The chemical problem at this site is its mixed character. The target, a DUF5606 domain-containing protein from Bacteroidota, offers strand edges that can accept backbone hydrogen bonds, nonpolar side chains that can be buried, and charged groups that are costly to strip of water. Our binder is a 64-residue minibinder. All structures and binding effects here are computed predictions, not measurements.

Target sequence: MRIREIVAISGMGGLFKVEGQKPNGLIVTSLQEGWTKFVSNRQNMFSLLENISIYTETDNVELADVLVKVHEMKASHAVPDPASDTTTLRDWFTGIQPDHDQEKVYISDIKKLIRWYNILDEKGIMDDEIKARADEAAENTEAPAASDDNTEAPEEEVQS

Starting binder: PPPVRLRIRYRDRDGVRTAEIPDRELPEFRRRTRPDYVQIESYVDANGTTYPGLVTYPALHYDQ

Folding the sequences together gives this model.
């Protein structure tokens, strides 16, 4: 399961997997509760996680990239409890994204990012995402032709 | 066919606005304009057919 399949829905807690798209809404599965239902776009705003940006001082970065950075750094830069005090949360996030726009990124946003990260990590989505990105990056590097230590076939391809 | 244009509603520091942009320009538009969100009101495909939009491109700080 990839981050690009995940949506946040206004007025509903947690995160959801997109199962299908209809003209007036989405069919979604709650990651935490497991139910599947249709949610209308008339009463709800849909924010695919891949479409969410975080503003930096001069530009923006994608939430998905920041979440990957959180996951890759967590052994040395532990994710705090979202109930931590303001200074702890800000200092932690500054370690993840030093150039974030501190006027545009509120403490409540950092808490939300941590809660979302924890859901994604618990469901194995962060490991899946890292692996998929590594596989895609490997495709941009021409791998050597496979060399088997015993690839010399004993038979001739042309028979006499 | 894939969309070629987006009809959008977005909010910047001056208020709520609408625009129509090529779909591939959306990343640059967001970077330049720095909106709180861009809501896709409709997609327009290569044949000129219009489909209702379903998703929003918010900044993280925008109310979700």
């Amino acid at each position: 399961m990839r981050i690009r399949e995940i949506v946040a829905i206004s007025g509903m807690g947690g995160l959801f997997k997109v199962e299908g798209q209809k003209p007036n809404g989405l069919i979604v599965t709650s990651l935490q509760e497991g139910w599947t239902k249709f949610v209308s776009n008339r009463q709800n705003m849909f924010s695919l996680l891949e479409n969410i940006s975080i503003y930096t001082e001069t530009d923006n970065v994608e939430l998905a990239d920041v979440l990957v950075k959180v996951h890759e750094m967590k052994a040395s830069h532990a994710v705090p409890d979202p109930a931590s005090d303001t200074t702890t949360l800000r200092d932690w996030f500054t370690g993840i994204q030093p150039d974030h726009d501190q006027e545009k990124v509120y403490i409540s946003d950092i808490k939300k990012l941590i809660r979302w990260y924890n859901i994604l990590d618990e469901k194995g989505i962060m490991d899946d995402e890292i692996k998929a990105r590594a596989d895609e990056a490997a495709e941009n590097t021409e791998a050597p032709a496979a060399s088997d230590d015993n690839t010399e076939a004993p038979e001739e391809e042309v028979q006499s | 066919p894939p969309p070629v244009r987006l009809r959008i509603r977005y909010r910047d520091r001056d208020g709520v606005r609408t625009a129509e942009i090529p779909d591939r320009e959306l990343p640059e538009f967001r970077r330049r304009t720095r909106p709180d969100y861009v809501q896709i009101e409709s997609y327009v495909d290569a044949n000129g057919t219009t489909y209702p939009g379903l998703v929003t491109y918010p900044a993280l700080h925008y109310d979700q």

Each variant is compared with the parent sequence, meaning the best design so far. Residues belong to the binder unless marked as the target's.

## Variant 1: four swaps

We swap Arg30 to Ala, Asp36 to Ser, Val55 to Ala and Gln64 to Asn. Helical Arg30 hydrogen-bonds to target Asn51 and Ser53, Asp36 forms a salt bridge with target Lys104, Val55 rests on target Leu48, and Gln64 only grazes the surface. The variant's predicted engagement fades sharply. No reliable pose emerges, and we cannot single out one swap.

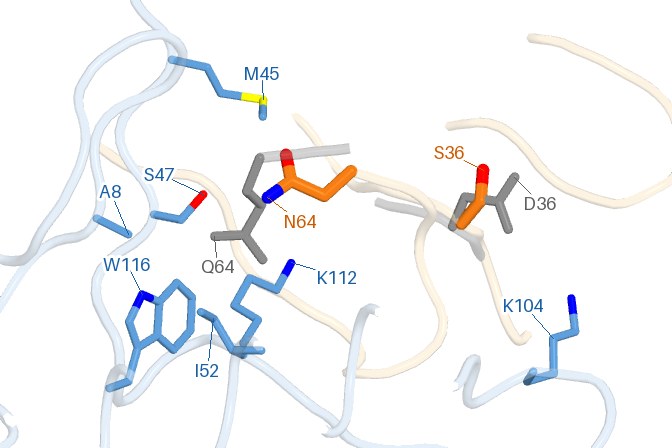
Gln64 to Asn and Asp36 to Ser, overlaid on the parent pose near target Ser47, Lys104 and Lys112, with old side chains gray, new ones orange and target residues blue. These views use one predicted model apiece and draw its polar contacts as dashes; a bond that most other predictions lack is treated as absent in the text.

## Variant 2: position 58

We swap Pro58 to Leu. This strand proline lies against target Ser47 and Ile52 and pairs its backbone with target Ser53. The binder is predicted to end up binding worse. Its placement becomes uncertain; perhaps the rigid ring sets up the backbone pairing.

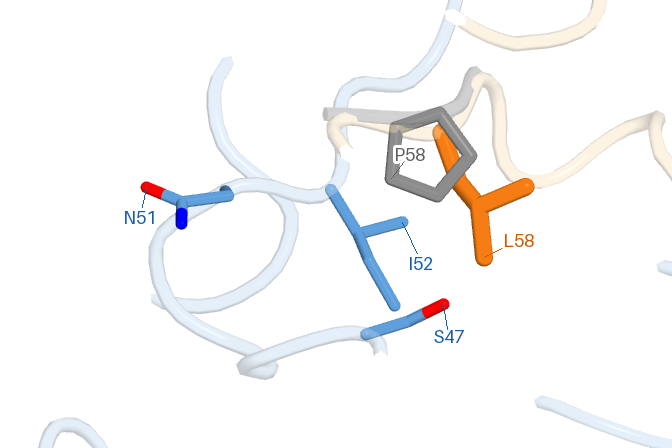
Pro58 to Leu beside target Ser47, Asn51 and Ile52.

## Variant 3: position 60

We swap Leu60 to Phe. This loop leucine nestles among target Ile52, Ile54, Asp109 and Lys112, and its backbone bonds to target Ser53 and Lys112. The computed verdict is essentially unchanged binding. Phenylalanine keeps these contacts and reaches target Leu63, Leu113 and Trp116, while Leu54 loses target Asn24. The pocket apparently tolerates extra bulk without rewarding it.

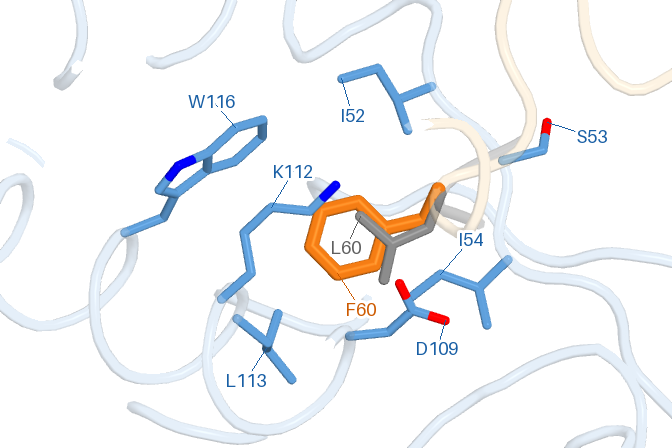
Leu60 to Phe among target Ile52, Ile54, Leu113 and Trp116.

## Variant 4: position 60

We swap Leu60 to Ala, shortening the side chain that meets target Ile52 and Ile54. Modelled engagement falls steeply. There is no dependable pose, plausibly because a methyl group leaves the pocket unfilled.

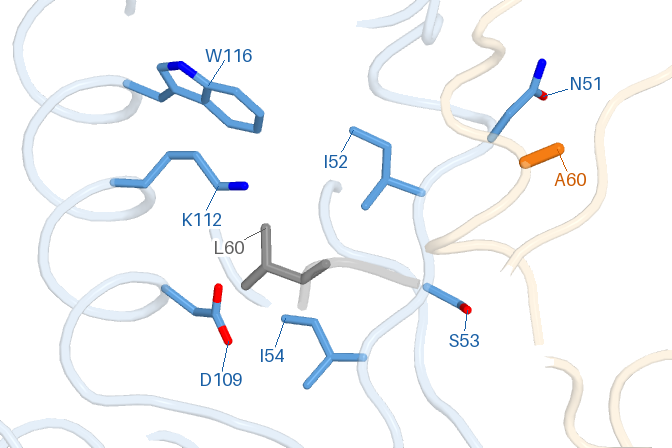
Leu60 to Ala, overlaid on the parent pose near target Ile52 and Ile54.

## Variant 5: position 57

We swap Tyr57 to Val, replacing a strand residue that leans on target Asn51. The binder is expected to bind worse. The pose is doubtful, and valine may be too short to cover the asparagine.

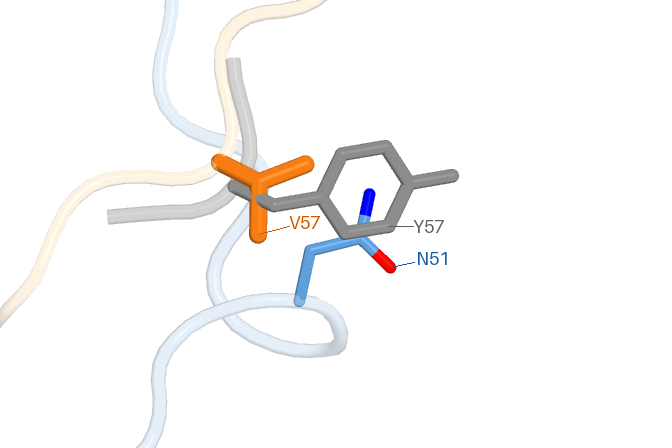
Tyr57 to Val beside target Asn51.

## Variant 6: position 60

We swap Leu60 to Gln, again next to the target's isoleucines. The predicted verdict is greatly reduced binding, without a trustworthy pose. Glutamine is near leucine in size but polar. Taken with alanine and phenylalanine, it suggests that the pocket needs both volume and hydrophobicity.

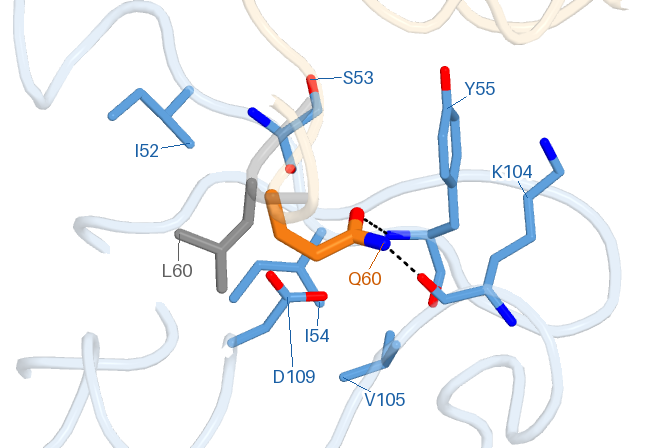
Leu60 to Gln near target Ile52, Ile54 and Asp109.

## Variant 7: position 53

We swap Gly53 to Val in a loop that brushes target Asn41. Predicted engagement intensifies, and this becomes the parent sequence. Valine makes no lasting contact, and Leu54 lets go of target Gln21, Asn24 and Asn41, so the contacts do not explain the gain.

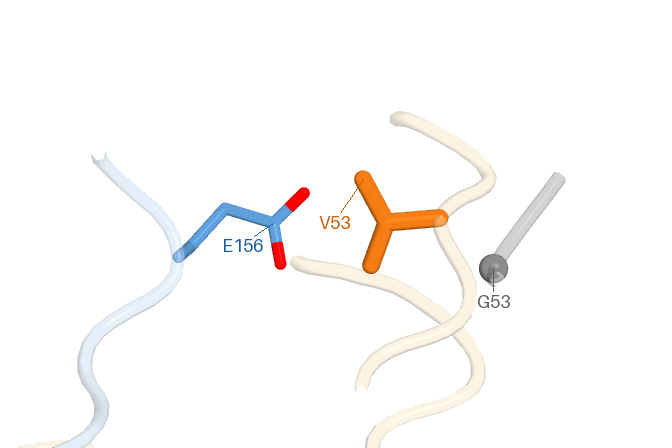
Gly53 to Val, shown with target Glu156.

## Variant 8: four swaps

We swap Leu26 to Ile, Arg30 to Tyr, Arg31 to Met and Gln64 to Lys. Arg30 bonds to target Ser53 and its helix neighbour Arg31 pairs with target Asp59; the other two contribute little contact. The binder is modelled as binding far worse. No firm pose is found. Losing both arginines is a plausible but unisolated cause.

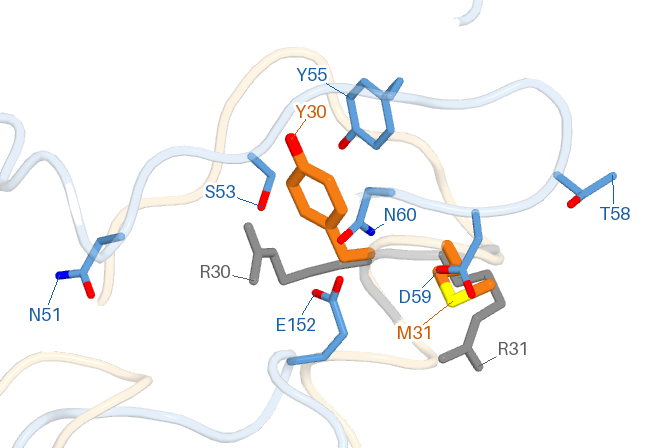
Arg30 to Tyr and Arg31 to Met, overlaid on the parent pose near target Ser53 and Asp59.

## Variant 9: position 55

We swap Val55 to Trp. In this parent, the strand valine just skims target Asn51. The computed verdict is much weaker binding. Tryptophan reaches target Phe46 and Leu48, Leu54 regains target Gln21 and Asn41, and Thr56 pairs with target Phe46. However, the pose shifts and Tyr62 leaves target Met45. The ring may fit this parent only by displacing the binder.

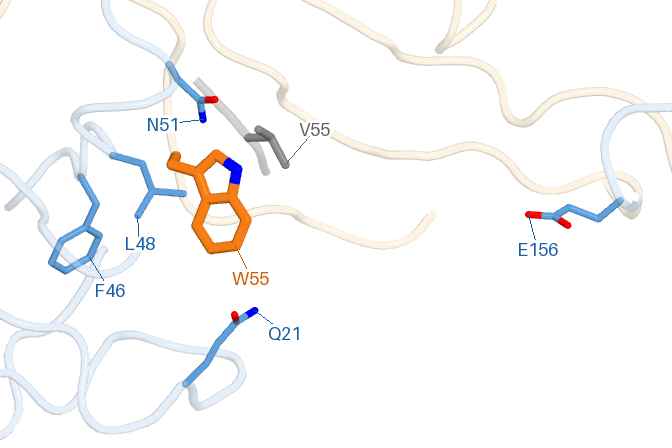
Val55 to Trp near target Gln21, Phe46 and Leu48.

## Variant 10: position 27

We swap Pro27 to Phe, at a helix position with no persistent target contact. The variant's engagement is predicted to fade. The ring only grazes target Asp59, Asn60 and Glu62, while Gln64 gains a hydrogen bond to target Ser47. That polar patch probably offers an aromatic group little.

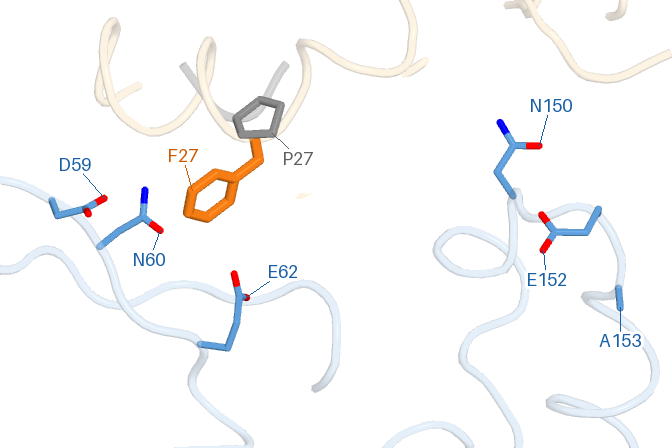
Pro27 to Phe near target Asp59, Asn60 and Glu62.

## Variant 11: four swaps

We swap Arg31 to Lys, Tyr37 to Trp, Val53 to Trp and Tyr57 to Lys. Arg31 pairs with target Asp59 and Tyr57 covers target Asn51; the others have no regular partner. Predicted binding ends up far worse. The pose is unresolved, and the individual effects cannot be separated.

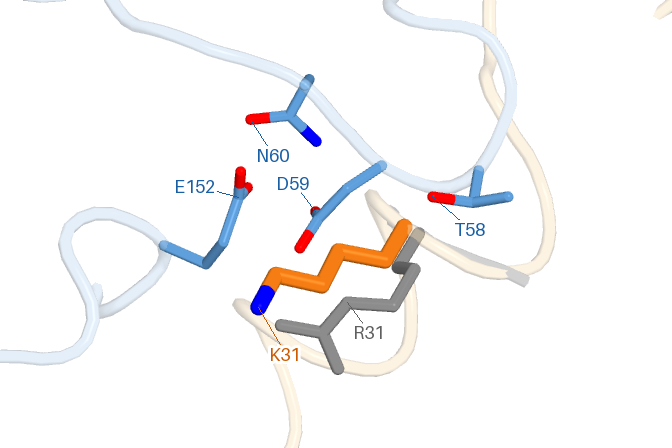
Arg31 to Lys, overlaid on the parent pose near target Asp59.

## Variant 12: position 59

We swap Ala59 to Lys, where the loop sits against target Tyr55. The modelled verdict is a large loss of binding. No convincing pose remains, suggesting that a long, charged side chain does not fit here.

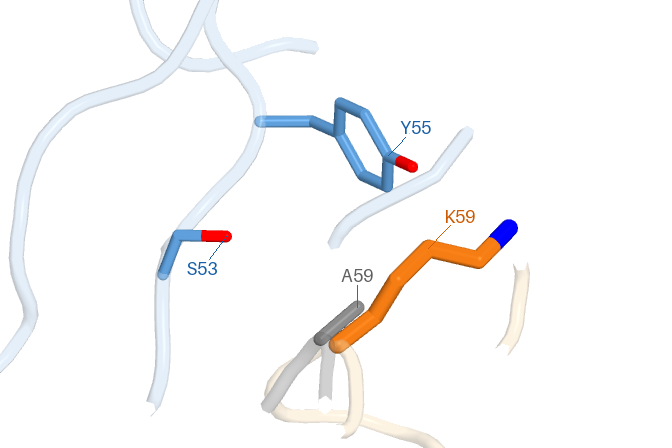
Ala59 to Lys beside target Ser53 and Tyr55.

## Variant 13: four swaps

We swap Leu26 to Asn, Arg31 to Trp, Arg34 to Gly and Gln64 to Arg. Arg31 pairs with target Asp59. Loop residue Arg34 lies on target Tyr55, bonds to the backbone of target Thr56 and Asp59, and forms a salt bridge with target Asp101. The other two are peripheral. Expected engagement drops heavily. The binder has no settled pose, possibly because this acidic region loses both its partners.

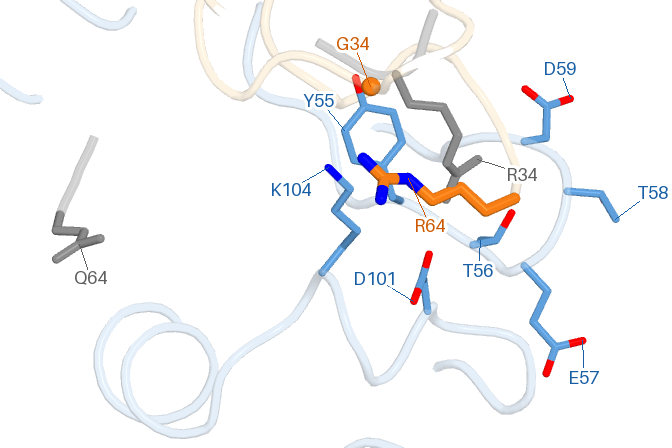
Arg34 to Gly and Gln64 to Arg, overlaid on the parent pose, with target Tyr55, Asp59 and Asp101.

## Variant 14: position 34

We swap Arg34 to Met alone, changing the partner of target Tyr55, Thr56, Asp59 and Asp101. The binder is predicted to bind much worse. Methionine touches target Tyr55 and Lys104, but the hydrogen bonds and salt bridge vanish. The guanidinium group, more than chain length, appears to be what matters.

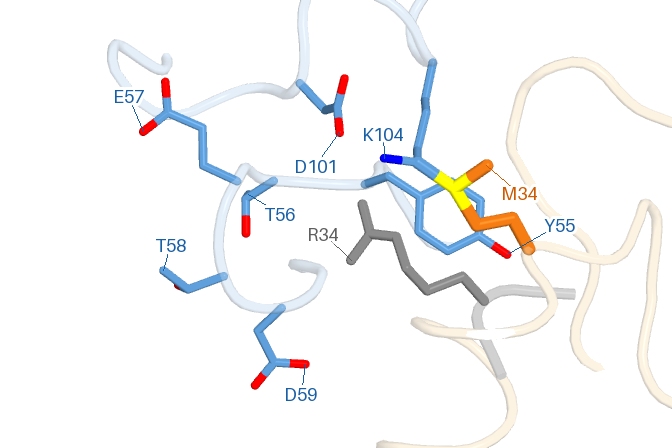
Arg34 to Met near target Tyr55, Asp59 and Asp101.

## Variant 15: position 30

We swap Arg30 to Leu, replacing the hydrogen-bond partner of target Ser53. The computed verdict is severely reduced binding. The pose is unreliable, and leucine's inability to donate a side-chain hydrogen bond is a likely reason.

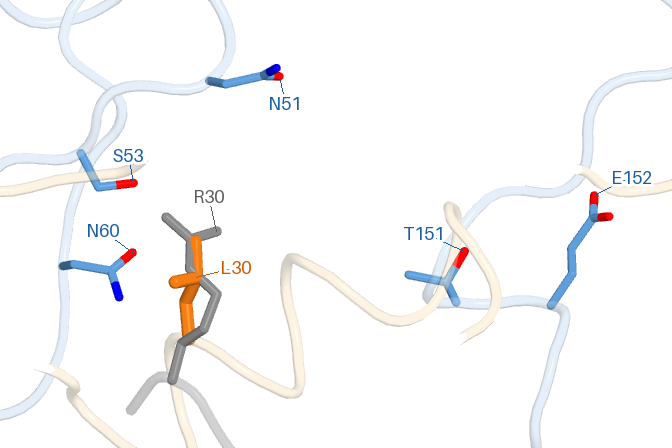
Arg30 to Leu near target Asn51 and Ser53.

## Variant 16: position 63

We swap Asp63 to Leu near the C-terminus, where aspartate has no stable partner. Predicted engagement strengthens, and we carry the swap forward. Leucine settles on target Ser47 and Ile52, and its backbone bonds to target Lys112. It probably buries nonpolar surface that a carboxylate would avoid.

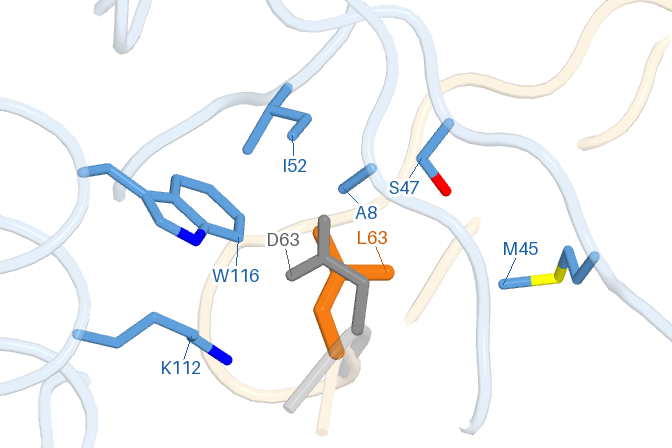
Asp63 to Leu near target Ser47, Ile52 and Lys112.

## Variant 17: four swaps

We swap Asp36 to Glu, Val53 to Gly, Val55 to Phe and Leu63 to Asp. Of the old residues, only Leu63, on target Ser47 and Ile52, makes substantial contact. The binder is expected to bind about as well as before, so the parent stays. In a shifted pose, Phe55 covers target Gln21, Leu26, Phe46 and Leu48, while position 63 disengages and Arg31 loses its salt bridge. Gains and losses may cancel.

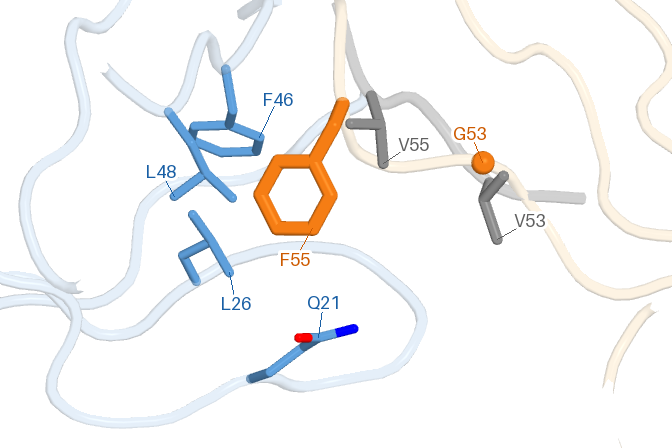
Val55 to Phe and Val53 to Gly, with the parent overlaid on the new pose, near target Leu26, Phe46 and Leu48.

## Variant 18: four swaps

We swap Thr49 to Arg, Val53 to Gly, Leu54 to Ile and Val55 to Trp. None of the old residues does more than skim the target. The predicted verdict is improved binding, giving a new parent sequence.

Ile54 and Trp55 share target Gln21, Leu26 and Phe46, with Ile54 also on target Asn41 and Trp55 on target Leu48. Thr56 pairs its backbone with target Phe46, Leu63 loses target Ser47, and Arg49 and Gly53 make no lasting contact. Recall that Trp55 alone fared badly. Flexible Gly53 or the reshaped position 54 may now let the ring settle, though no swap is isolated.

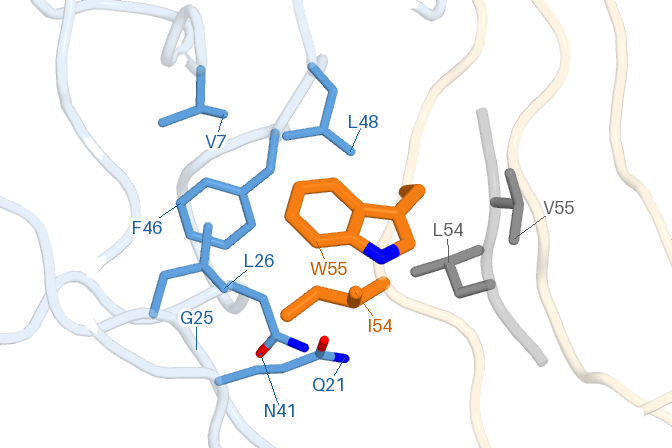
Val55 to Trp and Leu54 to Ile against target Gln21, Leu26, Phe46 and Leu48.

## Variant 19: four swaps

We swap Arg30 to Tyr, Arg34 to Phe, Ile54 to Asn and Gln64 to Met. The arginines bond around target Ser53 and Asp101 respectively, Ile54 covers target Leu26 and Phe46, and Gln64 brushes target Lys112. Modelled engagement fades drastically. No credible pose survives, consistent with the earlier single swaps of these arginines, though the blame cannot be divided.

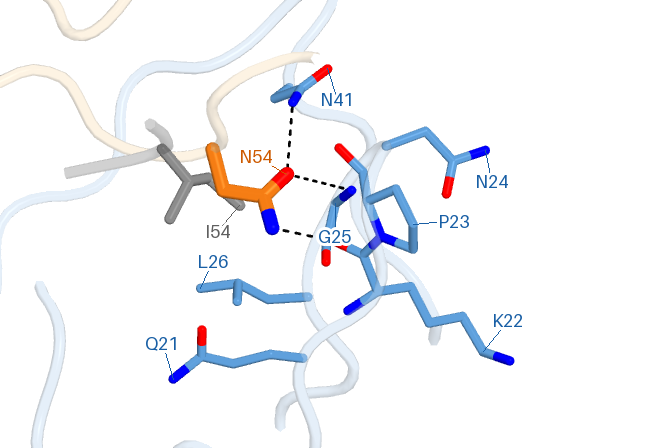
Ile54 to Asn near target Gln21, Leu26 and Asn41.

## What the target wants

Variant 18 is the best design overall, predicted to bind far better than the start, with a confidently modelled interface. It carries Arg49, Ile54, Trp55 and Leu63, with Gly53 restored.

Final binder: PPPVRLRIRYRDRDGVRTAEIPDRELPEFRRRTRPDYVQIESYVDANGRTYPGIWTYPALHYLQ

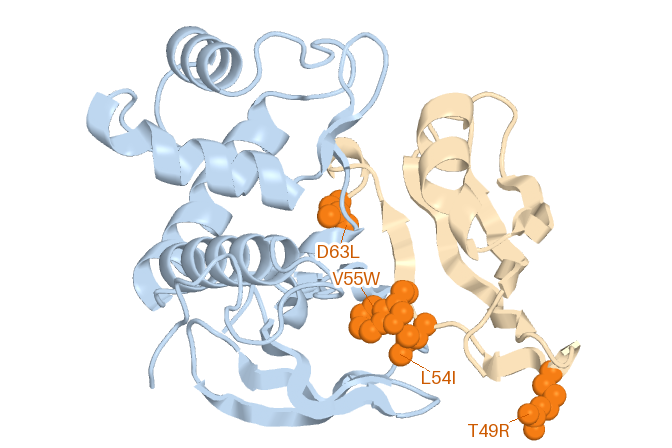
The final complex, with the target pale blue, the binder pale orange and side chains that differ from the start as orange spheres.

The predictions favor backbone pairing from Thr56, Pro58 and Leu60 to target Phe46 and Ser53, flanked by nonpolar packing. Position 60 needs a sizeable hydrophobic group, leucine or phenylalanine, and Leu63 extends that patch over target Ile52 and Trp116. Ile54 and Trp55 suit the patch around target Leu26 and Phe46, in the company of Gly53.

On the polar side, they favor Arg30 by target Asn51 and Ser53, and Arg34 by target Asp101. Arg31 pairs with target Asp59, although it is never tested alone.

They disfavor nonpolar replacements for Arg30 or Arg34, a small or polar residue at 60, lysine at 59, phenylalanine at 27, and giving up Tyr57 or Pro58. A large ring at 55 should be judged together with its neighbours, since extra contacts alone do not guarantee better predicted binding.